Target, thioredoxin: MIKVMSPSALEEQTKERALVVFSAPAWCAPCRALKPHVEALSNEVDYPVVDVDIDEAEAIRVMYDVMSVPRIYEFVNGEPVRELKGRTILALRTELAAE

Starting antibody Fv: VH: EVKLHQSGAELVNPGASVKISCKAPGYSPLNNYMEWVKQRPGHGLEWIGEIDLGDGETNYNEKFKDKATFTADTSSNTAYMQLSSLTSDDSAVYYCAKRRGLYWGQGTTVTVSS VL: DIELTQSPSSMYASLGERVTITCKASQDISKSLNWFQQKPGKSPKTLIYHAKYLMDGVPSRFSGSGSGQDYSLIISSLEFEDMGIYYCLQLNSFPRTFGGGTKLELK

Modelled complex:
Amino acid sequence: MIKVMSPSALEEQTKERALVVFSAPAWCAPCRALKPHVEALSNEVDYPVVDVDIDEAEAIRVMYDVMSVPRIYEFVNGEPVRELKGRTILALRTELAAE
Amino acid sequence: EVKLHQSGAELVNPGASVKISCKAPGYSPLNNYMEWVKQRPGHGLEWIGEIDLGDGETNYNEKFKDKATFTADTSSNTAYMQLSSLTSDDSAVYYCAKRRGLYWGQGTTVTVSS
Amino acid sequence: DIELTQSPSSMYASLGERVTITCKASQDISKSLNWFQQKPGKSPKTLIYHAKYLMDGVPSRFSGSGSGQDYSLIISSLEFEDMGIYYCLQLNSFPRTFGGGTKLELK
Repeated sequence: MIKVMSPSALEEQTKERALVVFSAPAWCAPCRALKPHVEALSNEVDYPVVDVDIDEAEAIRVMYDVMSVPRIYEFVNGEPVRELKGRTILALRTELAAE
Repeated sequence: EVKLHQSGAELVNPGASVKISCKAPGYSPLNNYMEWVKQRPGHGLEWIGEIDLGDGETNYNEKFKDKATFTADTSSNTAYMQLSSLTSDDSAVYYCAKRRGLYWGQGTTVTVSS
Repeated sequence: DIELTQSPSSMYASLGERVTITCKASQDISKSLNWFQQKPGKSPKTLIYHAKYLMDGVPSRFSGSGSGQDYSLIISSLEFEDMGIYYCLQLNSFPRTFGGGTKLELK
């Protein structure tokens, strides 16, 4: 996965298609449980899978008004277009295929 | 960048109603509130309220609850604000804004004839 | 409602000068404050959000600071295109409220 901390870095990674994972690994146990799954997914897909730690990336958290974690979004052309609800690689593959 | 497009200027009679629109470029699953702001010389800027383009949830400034009514068309990502019982005090430029005041529309001038 | 008091209400400054505009809130707003610029006949343009973060495309001569009730917008070296009216906006509480504005004019 690609870690970003600024809105400009996020825009750079999401210019075409990307997955963006909002997490807070310091205190969010579900985020830590999700990480192996999204990391494995990042090795299967041909687009960026971006990691945003909301405790380190306050500018991104506020810009997108992220109120809870974990959250996974598909981005297209720099904009979030779909939230993914799967928390395992199998569930995420299924959601991504259902396009 | 979020580009917001507002409907054109309105010249209306006292006591009438007017409905102005603000179109967002697309659906967002994150923050989908559209905000409305009034600007009039000598009275500064006033936040009128907001509407969620997804589910129609509204939040009004109490000052405007009997003046403004928000609606939304989710299929076109368009918010509407209706201003009722117009008086000269309603003559202003009205802006829409998105993502907690980060992006602003071009403004719609409403002029209530005397 | 949270009151925002901007200072000064207007000012003249020279090209290259450091300009500071302040916004004081009637209560703690936890950095939930935006700064925007409005030029005559134009729509608002947000410069800074959450007290200190620059919007994309905003020149690095702009900066913001503050916490609690006291916030500042700083232009490190004034340029001609920086003329206009500057406003603060708090997003801590409903209703959202605006400062009275600071008109910035070149000398």

The site on thioredoxin runs from a helical stretch carrying E58, A59, V62, M63 and Y64, through loop residue D65, onto strands bearing Y73 and P80 to R82. The light chain meets the helix with CDR-L2 and a neighbouring framework tyrosine. On the heavy chain, CDR-H3 reaches target M63 to D65, while CDR-H1 extends over the strands. Antibody residues are labelled heavy or light and numbered sequentially along each chain. Every structure and binding outcome here comes from prediction, with nothing measured.

We begin with heavy P29D and light Y53D. The proline, in CDR-H1, lies against target Y73, P80, V81 and R82; the tyrosine, in CDR-L2, hydrogen-bonds to target E58 and covers A59. Predicted binding under this pair is severely impaired, and the starting sequence remains the working design. The complex no longer models reliably. Both swaps trade a ring for a carboxylate, one beside a target glutamate, so either could be responsible.

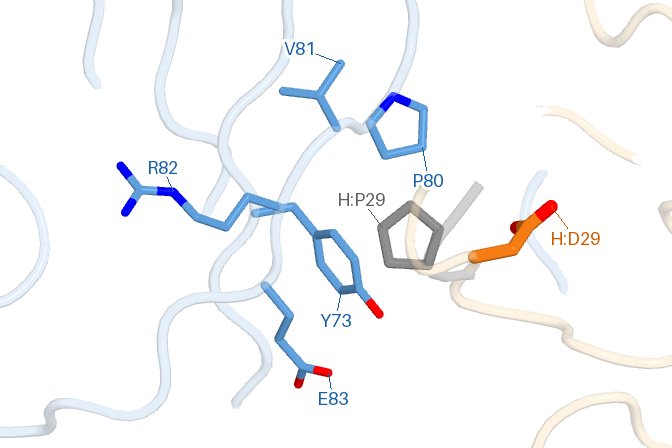
Heavy P29D beside target Y73 and P80 to E83, with the old side chain gray, the new one orange and target residues blue. In every panel, a dashed line is a polar contact in that particular model; the text counts only contacts that most of the models share.

Next come heavy L102F and light F94L. The CDR-H3 leucine touches target M63, while the CDR-L3 phenylalanine has no lasting contact. With these installed, the antibody is predicted to be a superior binder, and both enter the working design. Heavy F102 still meets M63, and light L94 stays off the target. Aromatic rings pair well with methionine, which may explain the gain, though the swaps are not tested apart.

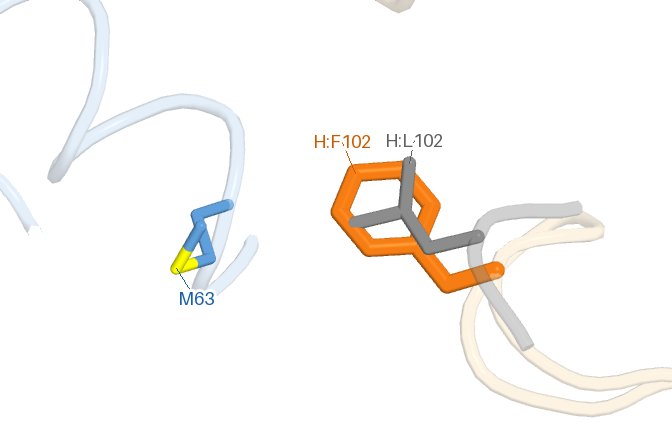
Heavy L102F with target M63.

Light Y49R replaces the framework tyrosine that lies across target A59, V62 and M63 and hydrogen-bonds to the A59 backbone. The modelled interface becomes much weaker, and the swap is dropped. No dependable binding geometry emerges. This face of the helix is nonpolar, and probably suits a flat ring far better than a flexible, charged side chain.

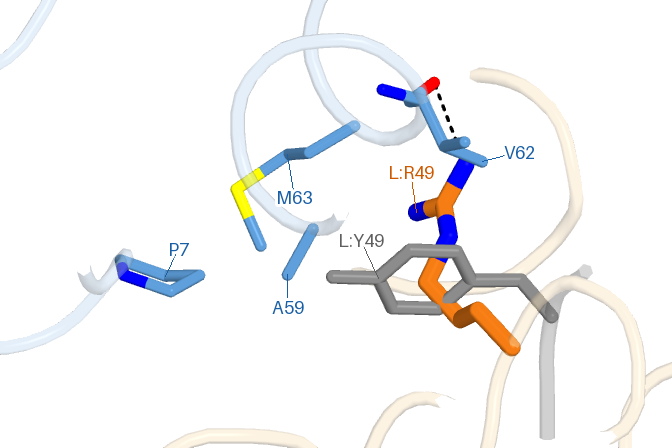
Light Y49R with target P7, A59, V62 and M63.

The following round combines heavy R100S and light H50R. The CDR-H3 arginine forms a salt bridge with target D65; the CDR-L2 histidine hydrogen-bonds to target E58 and touches V62. Predicted binding is badly impaired, so neither is kept. The antibody's placement becomes uncertain. Serine cannot supply the salt bridge, and arginine may be too long for the histidine's spot, but we cannot divide the blame.

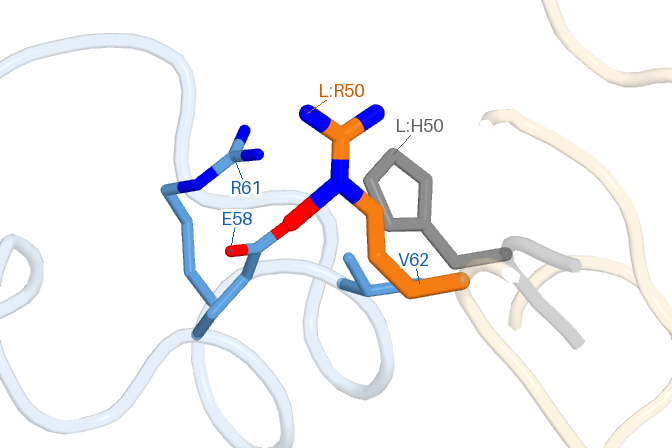
Light H50R with target E58, R61 and V62.

Heavy N31T alters the CDR-H1 asparagine that hydrogen-bonds to target D65. The result is expected to be an inferior binder, and asparagine stays. Threonine holds no persistent contact, presumably because its short, branched side chain cannot put a donor where the amide did.

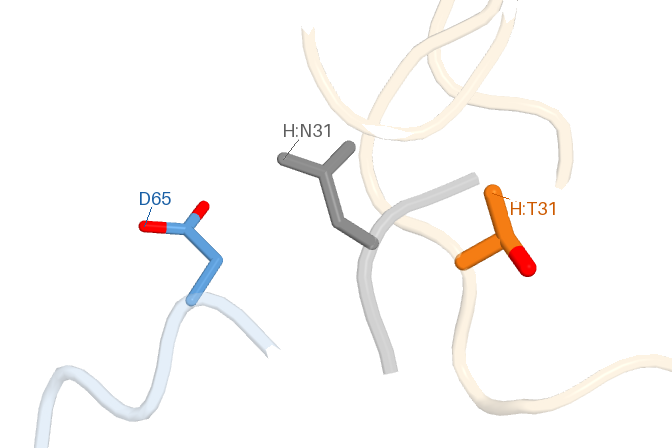
Heavy N31T with target D65.

Heavy R99K changes a CDR-H3 arginine that has no consistent target contact in the current model. The predicted interface becomes neither stronger nor weaker, and the working design keeps arginine. Lysine only grazes target M63 and Y64. Exchanging one long cation for another apparently matters little here at this stage.

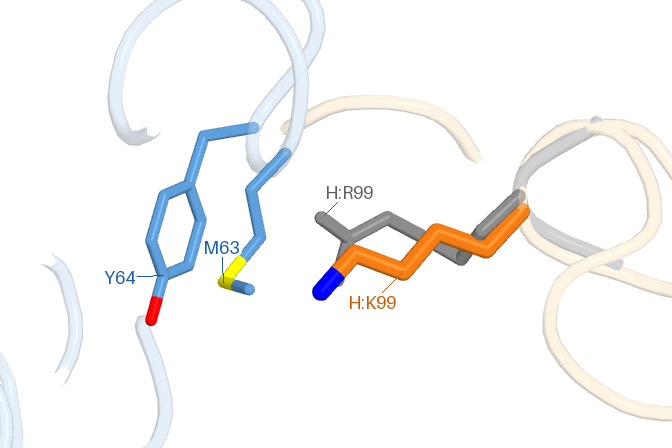
Heavy R99K with target M63 and Y64.

Heavy G101L adds a side chain at a CDR-H3 position that does not engage the target. Predicted binding is improved, and the swap is carried forward. The leucine does not engage it either, so contacts offer no explanation. Replacing glycine might steady the loop between heavy R100 and F102, but that is conjecture.

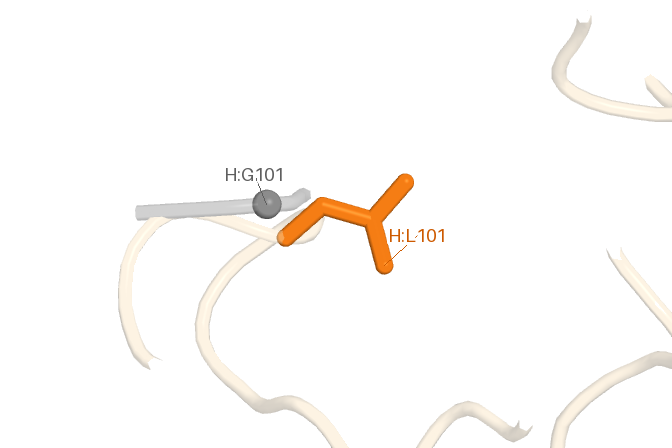
Heavy G101L, with no target residue near enough to be drawn.

Heavy S28N/N32P changes two CDR-H1 residues, neither in regular contact with thioredoxin. With both installed, the antibody is predicted to bind better, and this becomes the working design. Heavy N28 hydrogen-bonds to target E79 and touches P80, while heavy P32 stays clear. Nearby, heavy L30 reaches target F22 and heavy N31 bonds to the target Y64 backbone, though light Y49 gives up its backbone bond and its contact with target V62. The new amide may anchor the loop and the proline may shape it; their shares are unknown.

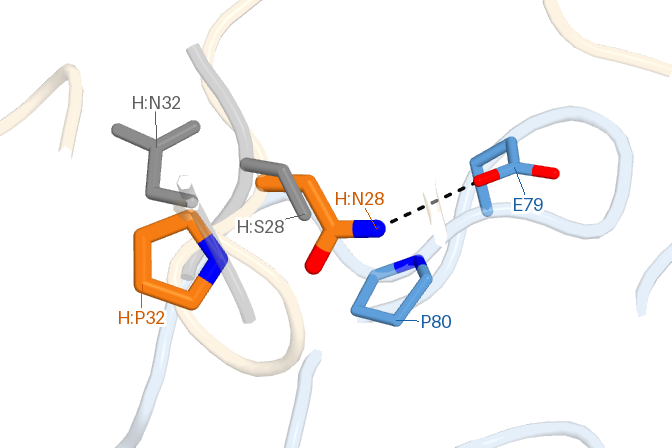
Heavy S28N/N32P with target E79 and P80.

Then comes heavy L30Y/R99F. The leucine nestles among target F22, Y64, Y73 and P80. The arginine by now lies along target M63 and Y64, bonding to the M63 backbone and forming a salt bridge with E79. The computed interface becomes far weaker, and both swaps are discarded. Heavy Y30 misses F22, heavy F99 keeps only the packing, and heavy N28 and N31 lose their hydrogen bonds. A few contacts appear elsewhere, but seemingly cannot offset the disrupted polar network.

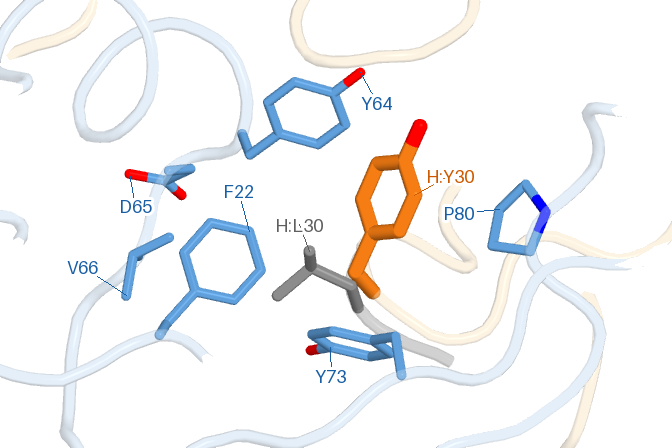
Heavy L30Y with target F22, Y64, D65, V66, Y73 and P80.

Heavy P29I revisits the proline resting on target Y73 and P80 to R82. Predicted binding is impaired, so proline is retained. Isoleucine keeps most of that packing and adds a main-chain hydrogen bond to target P80, but loses R82, and the salt bridge from heavy R99 to target E79 disappears. Proline probably contributes loop shape as well as nonpolar surface.

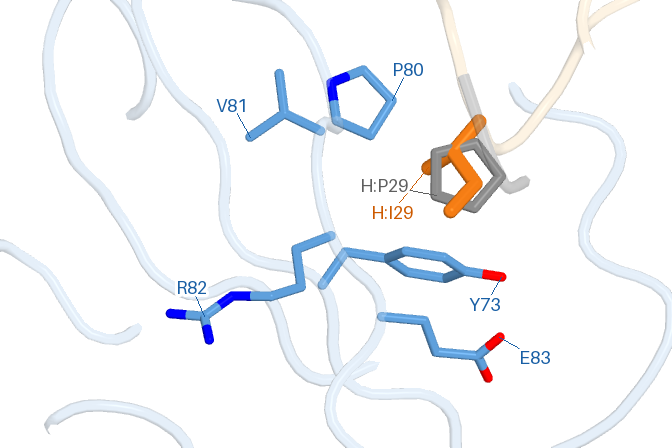
Heavy P29I with target Y73 and P80 to E83.

Heavy L30Y is now paired with light Y49F. The leucine fills the hollow by target F22, Y64, Y73 and P80, and the tyrosine covers target A59 and M63. This is predicted to be a much inferior binder and is set aside. Light F49 keeps its contacts and adds target V62, but heavy Y30 loses F22 and Y64, heavy N28 leaves the target, and heavy P29 slips off target Y73. Tyrosine looks too bulky for the hollow, although it is never tried alone.

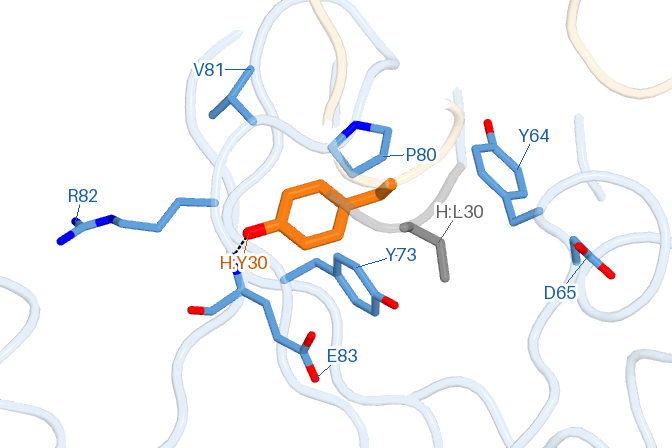
Heavy L30Y with target Y64, D65, Y73 and P80 to E83.

The next pair is heavy N28F and light D56K. The asparagine bonds to target E79 and touches P80; the CDR-L2 aspartate sits near the like charge of target E11. The modelled interface becomes weaker, and neither swap survives. Light K56 does form a salt bridge with E11, but heavy F28 merely leans on E79, and heavy N31 switches from the target Y64 backbone to D65. Losing the amide may be costly, though the lysine could also contribute.

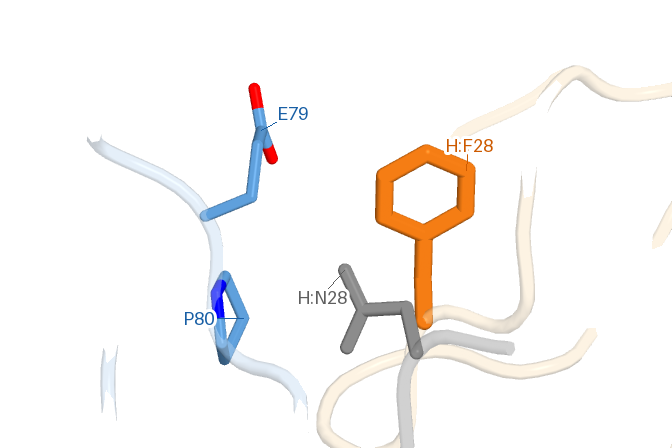
Heavy N28F with target E79 and P80.

Heavy N31Q/R99Y changes the asparagine bonded to the target Y64 backbone and the arginine linking target M63 and E79. Predicted binding is greatly impaired, and the working design stands. Heavy Q31 bonds to the M63 backbone instead. Heavy Y99 hydrogen-bonds to E79 but leaves M63 and Y64, and heavy N28 loses its bond to E79. Reach and charge probably both matter, since these substitute bonds do not compensate.

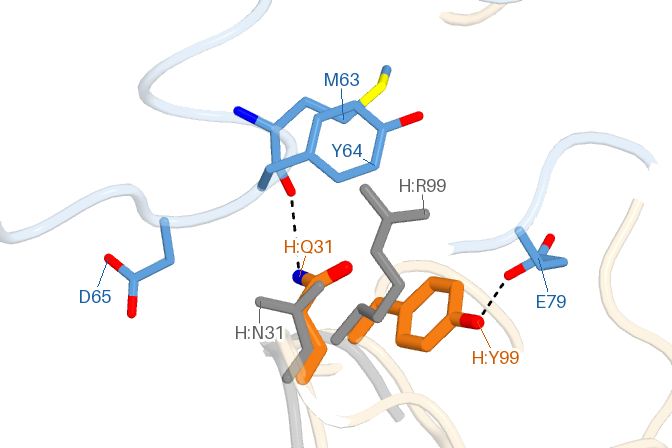
Heavy N31Q/R99Y with target M63, Y64, D65 and E79.

Light Y53D/N92Y replaces the tyrosine on target E58 and A59, along with a CDR-L3 asparagine that has no stable contact. The antibody is expected to be a far poorer binder, and the pair is rejected. Light D53 only brushes A59, and light Y92 finds no partner. Suspicion falls on the aspartate, which removes the ring and its hydrogen bond while bringing negative charge toward E58.

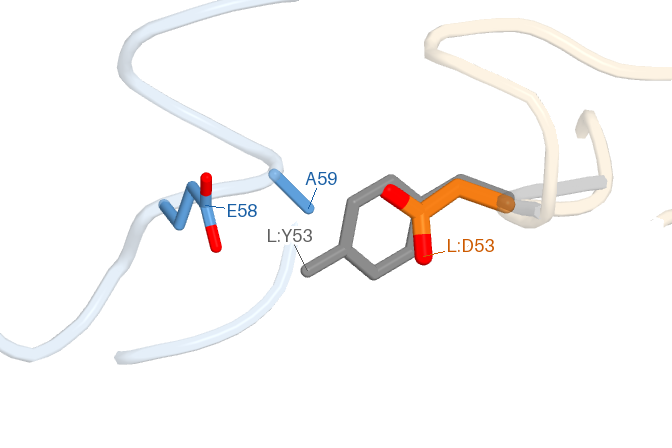
Light Y53D with target E58 and A59.

Light Y49E puts an acid in place of the ring over target A59 and M63. The predicted interface becomes much weaker, so tyrosine stays. As with arginine, the model finds no trustworthy arrangement, suggesting that this nonpolar patch resists charge of either sign.

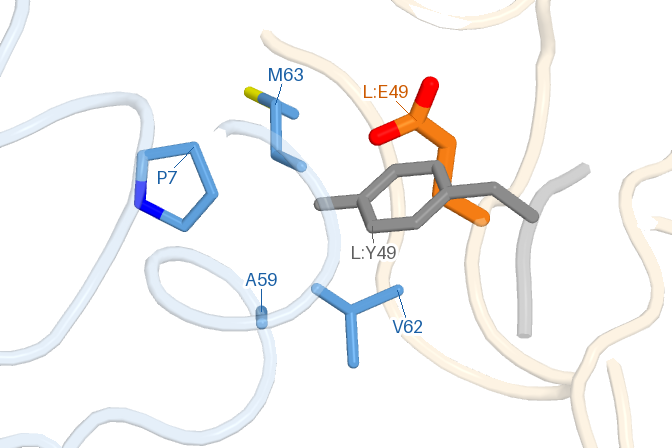
Light Y49E with target P7, A59, V62 and M63.

Heavy N28S/P29K removes the amide bonded to target E79 and the proline against the target strands. Predicted binding is sharply impaired, and both swaps are dropped. Serine hardly reaches E79 or P80, and lysine makes only a main-chain bond to P80. Heavy N31 and R99 also lose their bonds to the target backbone, as though a change in CDR-H1 unsettles the neighbouring interface.

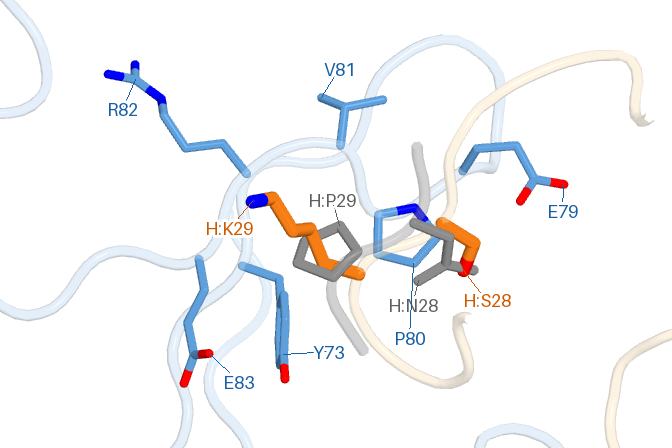
Heavy N28S/P29K with target Y73 and E79 to E83.

Light Y53F/D56N takes away the hydroxyl bonded to target E58 and neutralizes the aspartate near target E11. The variant is predicted to be an inferior binder and is not adopted. Light F53 still covers target E58 and A59, light H50 picks up a hydrogen bond to E58, and light N56 bonds to E11. The missing hydroxyl might matter, but the pair cannot establish that.

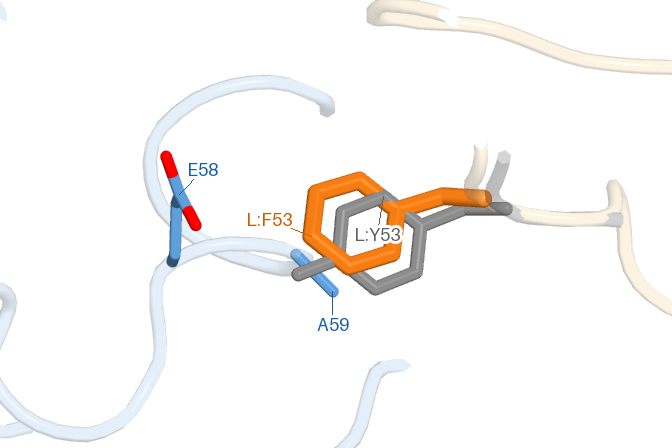
Light Y53F with target E58 and A59.

Light D56N alone addresses the same close approach of two acids, the aspartate and target E11. The computed interface becomes weaker, and aspartate remains. Asparagine hydrogen-bonds to E11, and light Y49 regains target V62 and its bond to the A59 backbone, so the contacts do not account for the decline. This swap could also explain the previous round without any penalty from light Y53F.

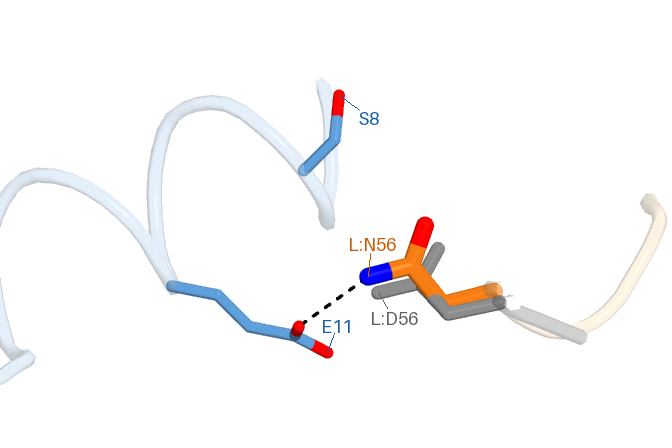
Light D56N with target S8 and E11.

The best design overall carries heavy S28N/N32P/G101L/L102F and light F94L. It is predicted to bind far better than the starting antibody, with a confidently modelled interface.

Final sequence: VH: EVKLHQSGAELVNPGASVKISCKAPGYNPLNPYMEWVKQRPGHGLEWIGEIDLGDGETNYNEKFKDKATFTADTSSNTAYMQLSSLTSDDSAVYYCAKRRLFYWGQGTTVTVSS VL: DIELTQSPSSMYASLGERVTITCKASQDISKSLNWFQQKPGKSPKTLIYHAKYLMDGVPSRFSGSGSGQDYSLIISSLEFEDMGIYYCLQLNSLPRTFGGGTKLELK

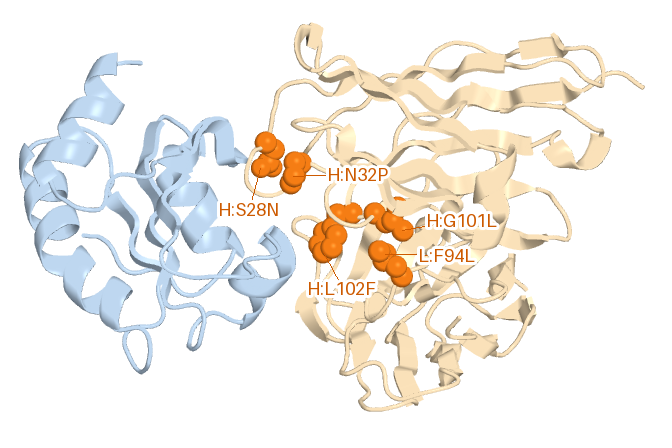
The whole final complex, with thioredoxin pale blue, the antibody pale orange and side chains that differ from the start as orange spheres.

For this site, the predictions favor close nonpolar packing bordered by well-placed polar groups. On the helix, that means uncharged rings: tyrosine at light 49 over target A59 and M63, tyrosine at light 53 and histidine at light 50 beside target E58, and phenylalanine at heavy 102 against M63. On the strands, they favor proline at heavy 29 and a leucine-sized side chain at heavy 30, fitted among target F22, Y64, Y73 and P80.

The preferred polar partners are asparagine at heavy 28 for target E79, asparagine at heavy 31 for the target Y64 backbone, and arginines at heavy 99 and 100 for target E79 and D65. Leucine at heavy 101 helps without a direct contact; heavy P32 and light L94 also make none, and their separate value is unknown.

The clearest things to avoid are charge at light 49, isoleucine at heavy 29 and threonine at heavy 31. Paired swaps also argue, less directly, against charge at heavy 29, an acid at light 53 and aromatics at heavy 30 or 99. Light 56 is best left as aspartate despite target E11 nearby: both replacements make an attractive new contact, yet every design carrying one is predicted to bind less well.